# Mutations in a minibinder against a hemerythrin-like protein

The binder covered a mostly helical surface on a hemerythrin-like domain-containing protein from Sulfurimonas sp., where hydrophobic side chains lay beside several glutamates. All structures and outcomes here were computed, with each effect judged by comparing predicted interfaces, and nothing was measured.

The target sequence: MIAQEQLPMVAMPSMNDIHLEDMILINQLSSAAQGKNIAATKIFLEELVEHSIAHFSTEEAMMKEHNFPSYSIHKAEHDRVLKELNNITRIFSEGEGDFSLITSYVDGSLIPWLLNHTEILDTDTAIFLVNATKS

The starting 80-residue minibinder: SPPISPEDILVGIIFLRRVLREYRAGEPEEAFAVFEVAREVFTGGLKEAWDRILEETRGDPEALARQAAALLAELRRRAQ

Predicted starting complex, target first:
């Protein structure tokens, strides 16, 4: 679970809104898995994949449009996480509802990644994009 | 009227979109199943609206789809 106070705030308000939505989806996924709700867990996994695709492609398009120097590093992180999310979603959906797989991934990998990625890479990206879009 | 948290608005939009998707795919039983799953997820004011819609539309997938679409439109207005 992530508390809103743990989310780093970046310079670009639209990125902060997207990160808040990431937090809500991750917390709902965690709650559904802890409650052993197969249907809700599957729905939130699928929604987290769809949301991440839209989120990452929006950031990547903005970084590419404005020639952000660390574009490749950001995209590599995004691509890795999407691959992980798709794999976990497939394994859970094809399996018998392995809730410990979900909670272990969320707590051990996804949450640490989100907090670190937001603080380090998205903070730099937001500052760059805000400066690049000013007159 | 009961308050609807930003979290419940986002979650409500997620479930309502999926209900309509299943209905349009010709899967009315799955549309109801998705709608019922949301009863386990909500902790706020949407739960009352959700319970009412389920009771009013039980056995009538077209009515479920109409009320789901109406509620989805309302939640999207609140999200703006």
């Amino acid at each position: 679970m992530i508390a809103q106070e743990q989310l780093p705030m970046v310079a670009m308000p639209s990125m902060n809104d997207i990160h808040l939505e990431d937090m809500i989806l991750i917390n709902q996924l965690s709650s559904a898995a802890q409650g052993k709700n197969i249907a809700a867990t599957k729905i939130f996994l699928e929604e987290l994949v769809e949301h991440s695709i839209a989120h990452f492609s929006t950031e990547e398009a903005m970084m590419k449009e404005h020639n952000f120097p660390s574009y490749s590093i950001h995209k590599a992180e995004h691509d890795r996480v999407l691959k992980e999310l798709n794999n976990i979603t497939r394994i859970f959906s094809e399996g018998e509802g392995d809730f410990s797989l979900i909670t272990s991934y969320v707590d051990g990998s996804l949450i640490p990644w989100l907090l670190n990625h937001t603080e380090i890479l998205d903070t730099d990206t937001a500052i760059f994009l805000v400066n690049a879009t000013k007159s | 009227s009961p308050p609807i948290s930003p979290e419940d608005i986002l979650v409500g939009i997620i479930f309502l979109r999926r209900v309509l998707r299943e209905y349009r795919a010709g899967e009315p039983e799955e549309a109801f199943a998705v709608f019922e799953v949301a009863r386990e997820v909500f902790t706020g004011g949407l739960k009352e609206a959700w319970d009412r819609i389920l009771e009013e539309t039980r056995g009538d997938p077209e009515a479920l789809a109409r009320q789901a679409a109406a509620l989805l439109a309302e939640l999207r207005r609140r999200a703006q």

The binder's first helix lay across the target from E21 and I24, over F44, to E46, E47 and E50. Its second helix touched the target's A39, A40 and F44. Each mutant was compared with the parent sequence, meaning the best design up to that point.

Mutant 1. V11Y replaced a valine in the binder's first helix that sat against the target's Q28 and F44. The mutant ranked far worse. It could not be placed on the target with confidence, probably because the space that held valine was too tight for an aromatic ring.

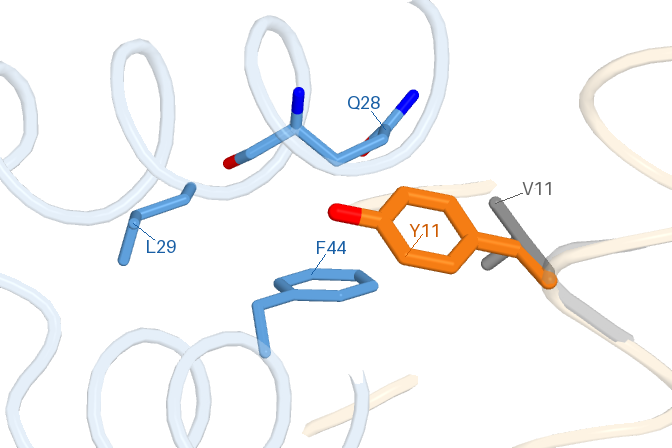
V11Y overlaid on the parent's pose near target Q28, L29 and F44, with the old side chain gray, the new one orange and target residues blue, as in all close-ups. Here and below, any dashes link polar atoms that lie close in one sampled model; some don't hold up in repeat predictions, and the text doesn't count them.

Mutant 2. I14Q put an amide on the same helix, where isoleucine had rested against the target's E47. Predicted affinity fell sharply, and no reliable pose emerged. Although its neighbor was charged, this position seemed to need a greasy side chain, perhaps because burying an amide costs hydrogen bonds to water.

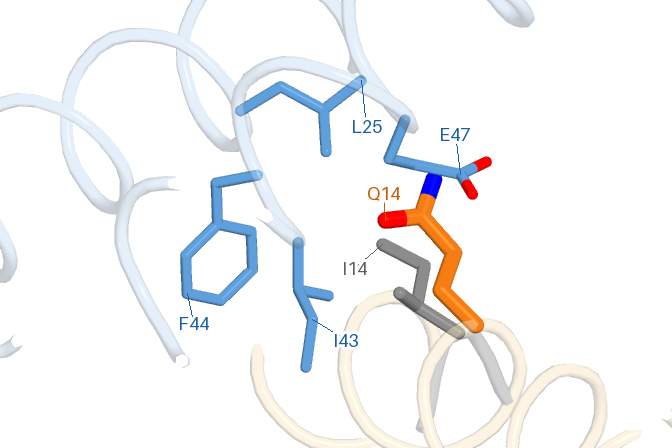
I14Q overlaid on the parent's pose, with target L25, I43, F44 and E47.

Mutant 3. In the second helix, V37Y enlarged a residue that touched the target's A39 and A40. This design was predicted to bind much worse. Its placement was uncertain, but alanines allow a helix to approach closely, and tyrosine may have prevented that approach.

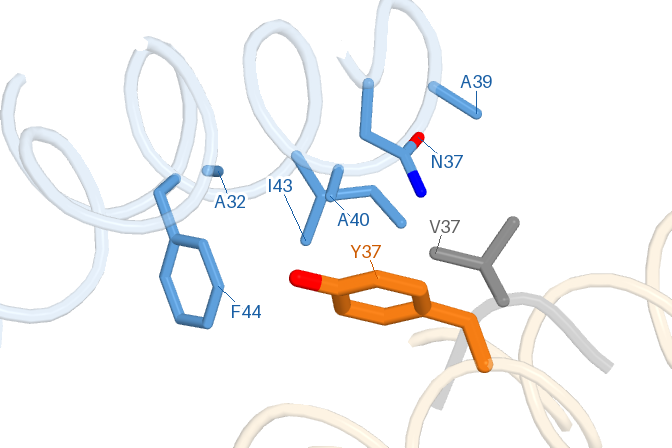
V37Y with target A32, N37, A39, A40, I43 and F44.

Mutant 4. V11H returned to the valine against the target's Q28 and F44, this time with a smaller, polar ring. It underperformed badly in silico and gave no dependable pose. Together with tyrosine, histidine suggested that this site favored a compact, nonpolar side chain.

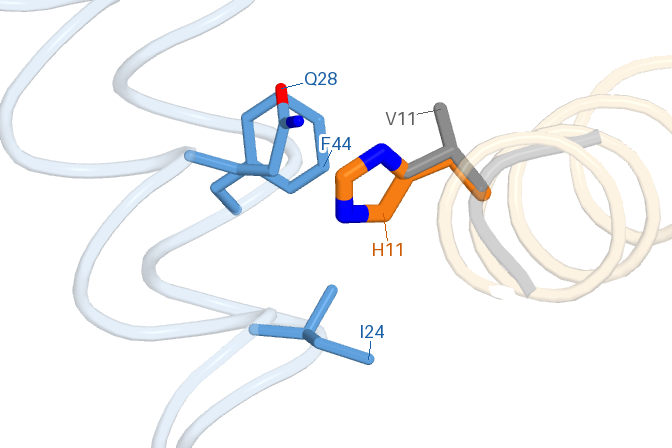
V11H overlaid on the parent's pose, with target I24, Q28 and F44.

Mutant 5. Q67R added a positive charge to the fourth helix, where glutamine had no lasting contact with the target. Predicted affinity was essentially unchanged. Arginine found no steady partner either, presumably because it lay too far from the interface.

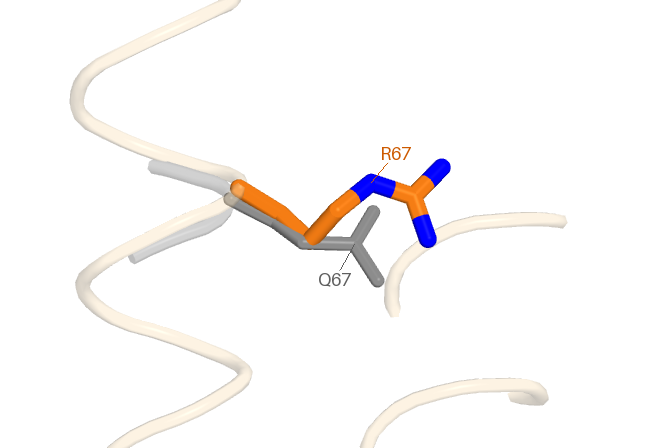
Q67R, with no target residue close enough to be drawn.

Mutant 6. F15K exchanged a first-helix ring, nestled against the target's I43 and F44, for a flexible, charged chain. The mutant ranked worse. Lysine formed a hydrogen bond to the target's Q28 and a salt bridge with E47, and the pose shifted. Binder I14 now reached the target's E21 and I24, while binder V11 left Q28. The new contacts apparently could not make up for the lost hydrophobic packing.

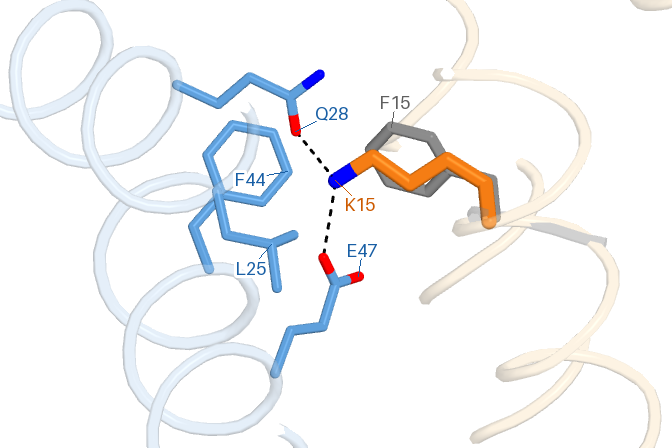
F15K with the old binder overlaid on the new pose, showing target L25, Q28, F44 and E47.

Mutant 7. E7Q neutralized a glutamate near the start of the first helix, which leaned on the target's I24 and hydrogen-bonded to Q28. Predicted affinity decreased. Glutamine kept the I24 contact but lost the hydrogen bond, plausibly because an amide is a weaker acceptor than a carboxylate. Farther along, binder R17 lost its salt bridges to the target's E47 and E50, while binder R21 gained one to E47, so the cost may not have been purely local.

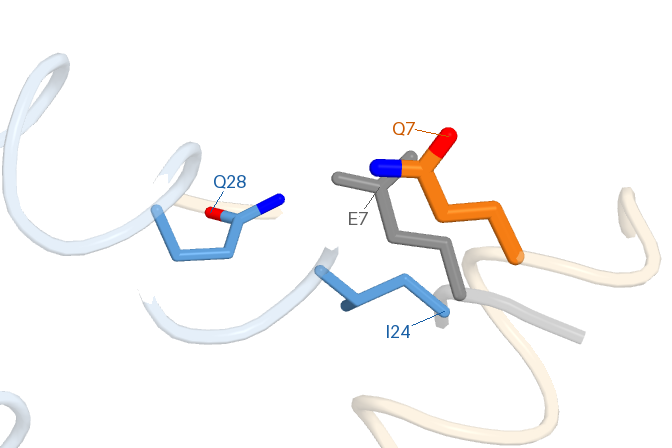
E7Q with target I24 and Q28.

Mutant 8. V41A trimmed a second-helix valine that pressed on the target's F44. The design was predicted to bind worse. Alanine only grazed the target's Q28, and among other rearrangements, binder V11 also lost touch with F44. The valine probably helped to enclose that ring.

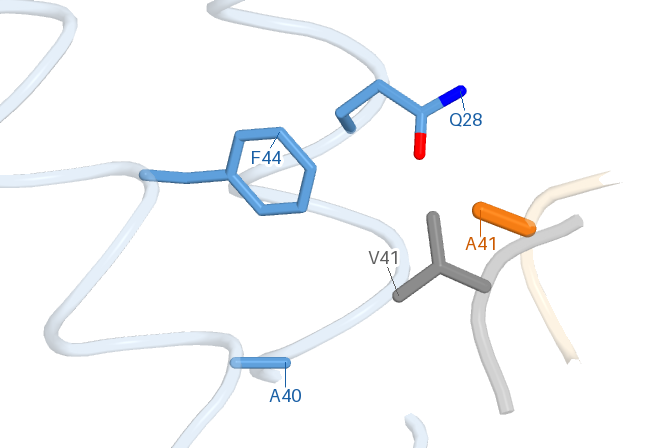
V41A with target Q28, A40 and F44.

Mutant 9. R18S shortened a first-helix arginine that lay along the target's I43 and formed salt bridges with E46 and E47. The mutant underperformed in silico. Serine made no persistent contact, likely because it offered neither the reach for packing nor the charge to pair with glutamates.

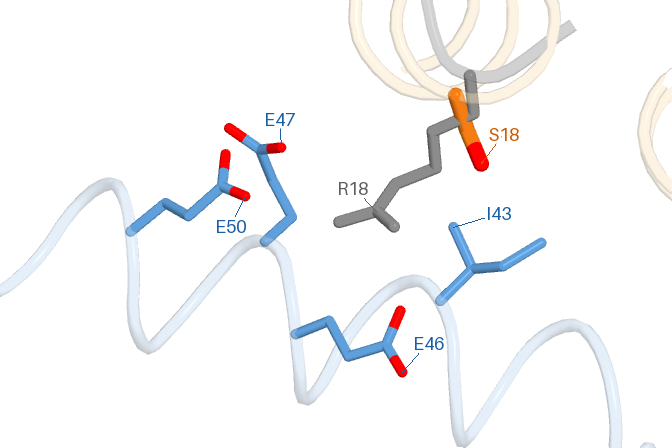
R18S with target I43, E46, E47 and E50.

Mutant 10. E7R reversed the charge of the glutamate that met the target's I24 and Q28. Predicted affinity fell steeply, and the pose became uncertain. Arginine cannot accept a hydrogen bond through its side chain, so this result and E7Q both pointed to a need for a strong acceptor beside Q28.

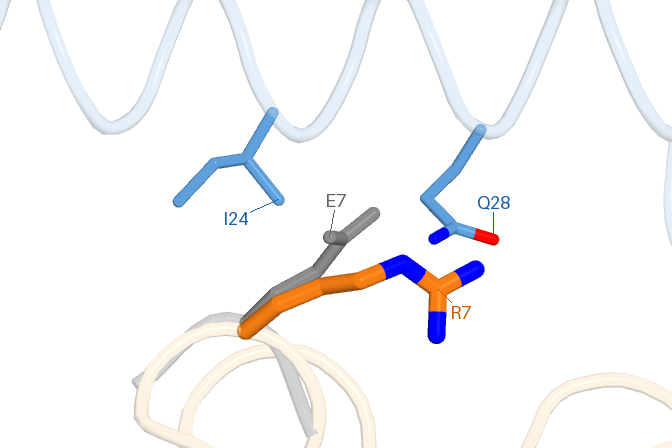
E7R overlaid on the parent's pose, with target I24 and Q28.

Mutant 11. R17G removed a first-helix side chain that formed salt bridges with the target's E47 and E50. It ranked far worse, with no trustworthy pose. Glycine gives up the charge and also tends to destabilize helices, and this mutation could not separate the two effects.

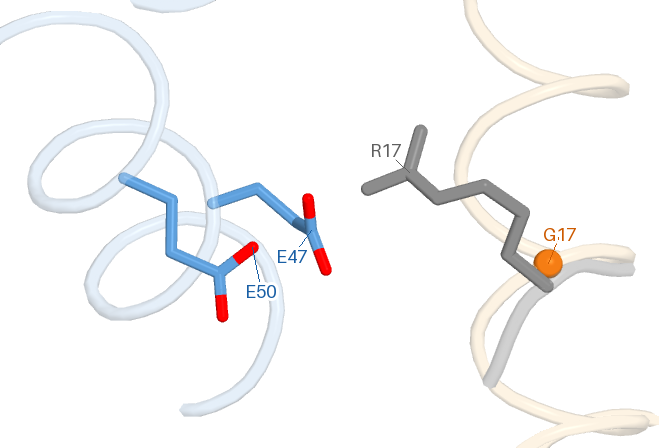
R17G with target E47 and E50.

Mutant 12. F15Y added a single hydroxyl to the ring that contacted the target's I43 and F44. The mutant was predicted to bind far worse and could not be confidently positioned. The hydroxyl may have lacked room or a polar partner. Like lysine, it argued for keeping this position nonpolar.

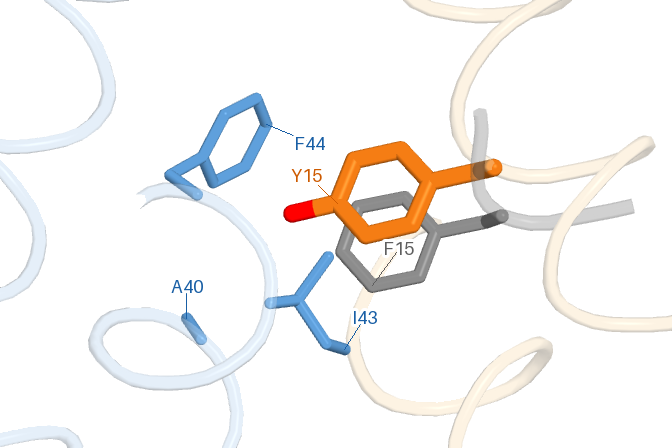
F15Y with target A40, I43 and F44.

Mutant 13. L10F introduced a ring in the first helix, where leucine touched the target's E21 and I24. Predicted affinity increased, and this mutant became the parent sequence. Phenylalanine kept both contacts and also reached the target's L25, probably covering more hydrophobic surface. The gain came even though binder R17 lost its salt bridge to the target's E50.

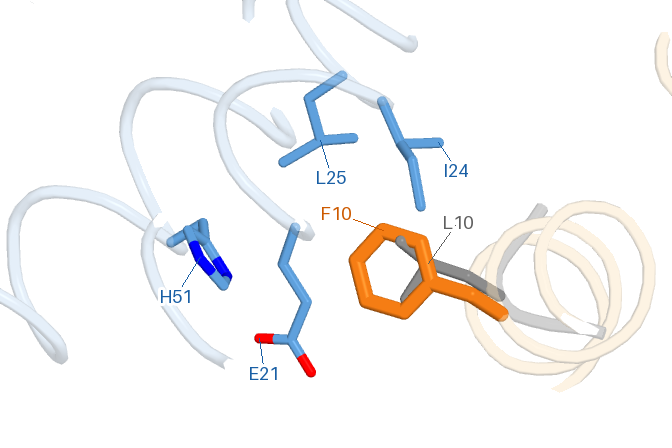
L10F with target E21, I24, L25 and H51.

Mutant 14. V37A shrank the second-helix valine, which in the new parent touched the target's A39, A40 and I43. The mutant outperformed that parent in silico and replaced it, carrying L10F and V37A forward. Alanine touched only A39, and binder E40 lost a hydrogen bond to the target's N37, so the contacts did not explain the gain. A smaller residue may have let the helix settle more comfortably, which would also fit the tyrosine result.

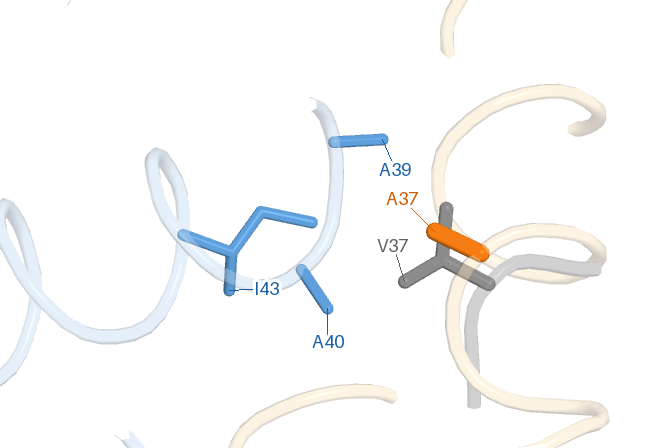
V37A with target A39, A40 and I43.

Mutant 15. E40Q removed the charge from a second-helix glutamate that by then had no stable target contact. It ranked about the same, and the parent sequence was kept. Glutamine also stayed unengaged, suggesting that this charge mattered little.

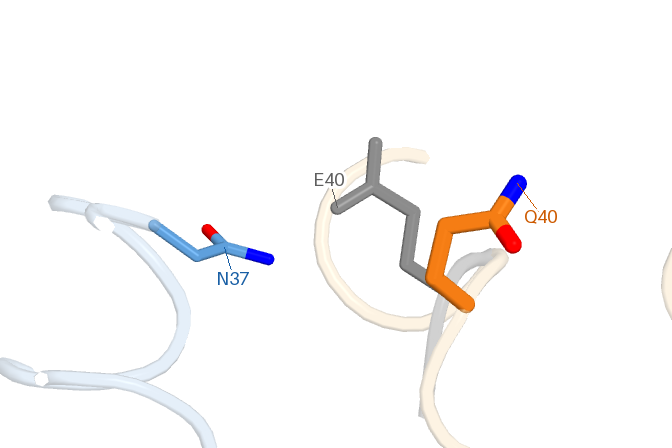
E40Q with target N37.

Mutant 16. F10H substituted a polar ring for the phenylalanine lying on the target's E21, I24 and L25. Predicted affinity decreased greatly, and no convincing pose was found. A ring alone was evidently not enough, and the target's isoleucine and leucine probably favored a larger, hydrophobic partner.

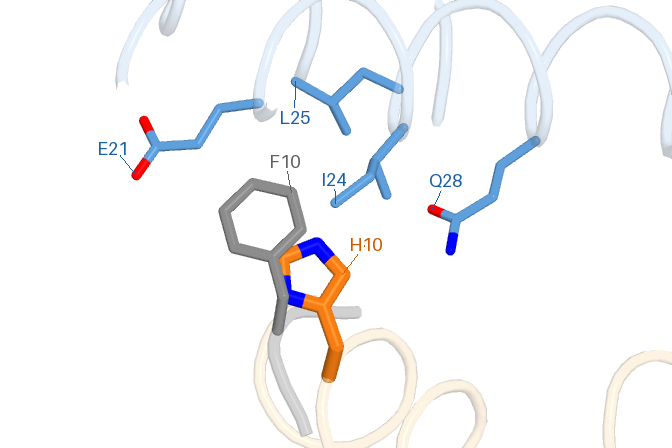
F10H with target E21, I24, L25 and Q28.

Mutant 17. F10L restored the original leucine in place of the ring that spanned the target's E21, I24 and L25, leaving A37 in place. It ranked far worse than the parent. Leucine touched only I24, and binder E7 lost its hydrogen bond to the target's Q28. The ring thus seemed to steady this end of the helix as well as adding contacts of its own.

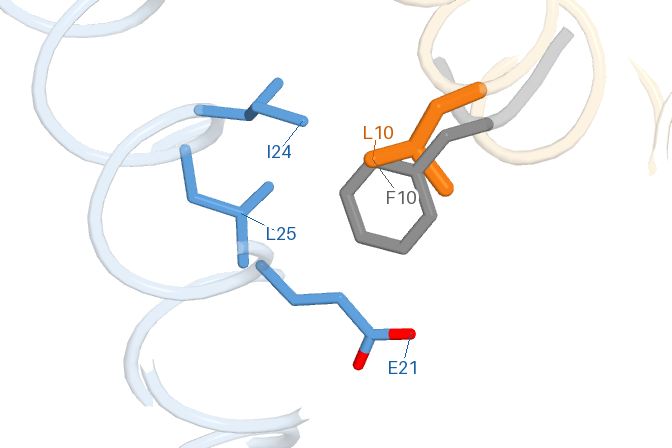
F10L with target E21, I24 and L25.

The best design overall was L10F+V37A, which ranked far better than the start and had a confidently predicted interface.

Its sequence: SPPISPEDIFVGIIFLRRVLREYRAGEPEEAFAVFEAAREVFTGGLKEAWDRILEETRGDPEALARQAAALLAELRRRAQ

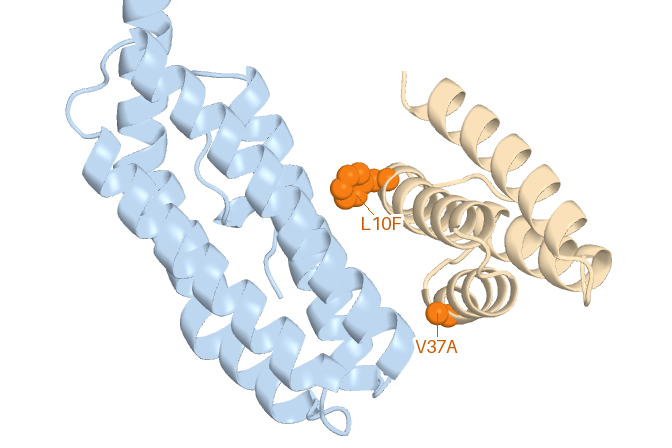
The whole final complex, with the target pale blue, the binder pale orange and the side chains changed by L10F+V37A as orange spheres.

The predictions favored a binder with a closely fitted hydrophobic center. That meant phenylalanine at position 10 over the target's I24 and L25, phenylalanine at 15 against I43 and F44, isoleucine at 14 beside E47, and valines at 11 and 41 against F44. Position 37 did best with a small alanine facing the target's A39.

At the edges, the predictions favored glutamate at binder position 7 to hydrogen-bond with the target's Q28, and arginine at 18, which in the final design paired with E46, E47 and E50. Arginine was also preferred to glycine at 17, though its salt bridges were absent from the final interface. The changes to avoid were polar side chains at 10, 11, 14 and 15, bulky rings at 11 and 37, shorter residues at 18 and 41, and loss of the negative charge at 7.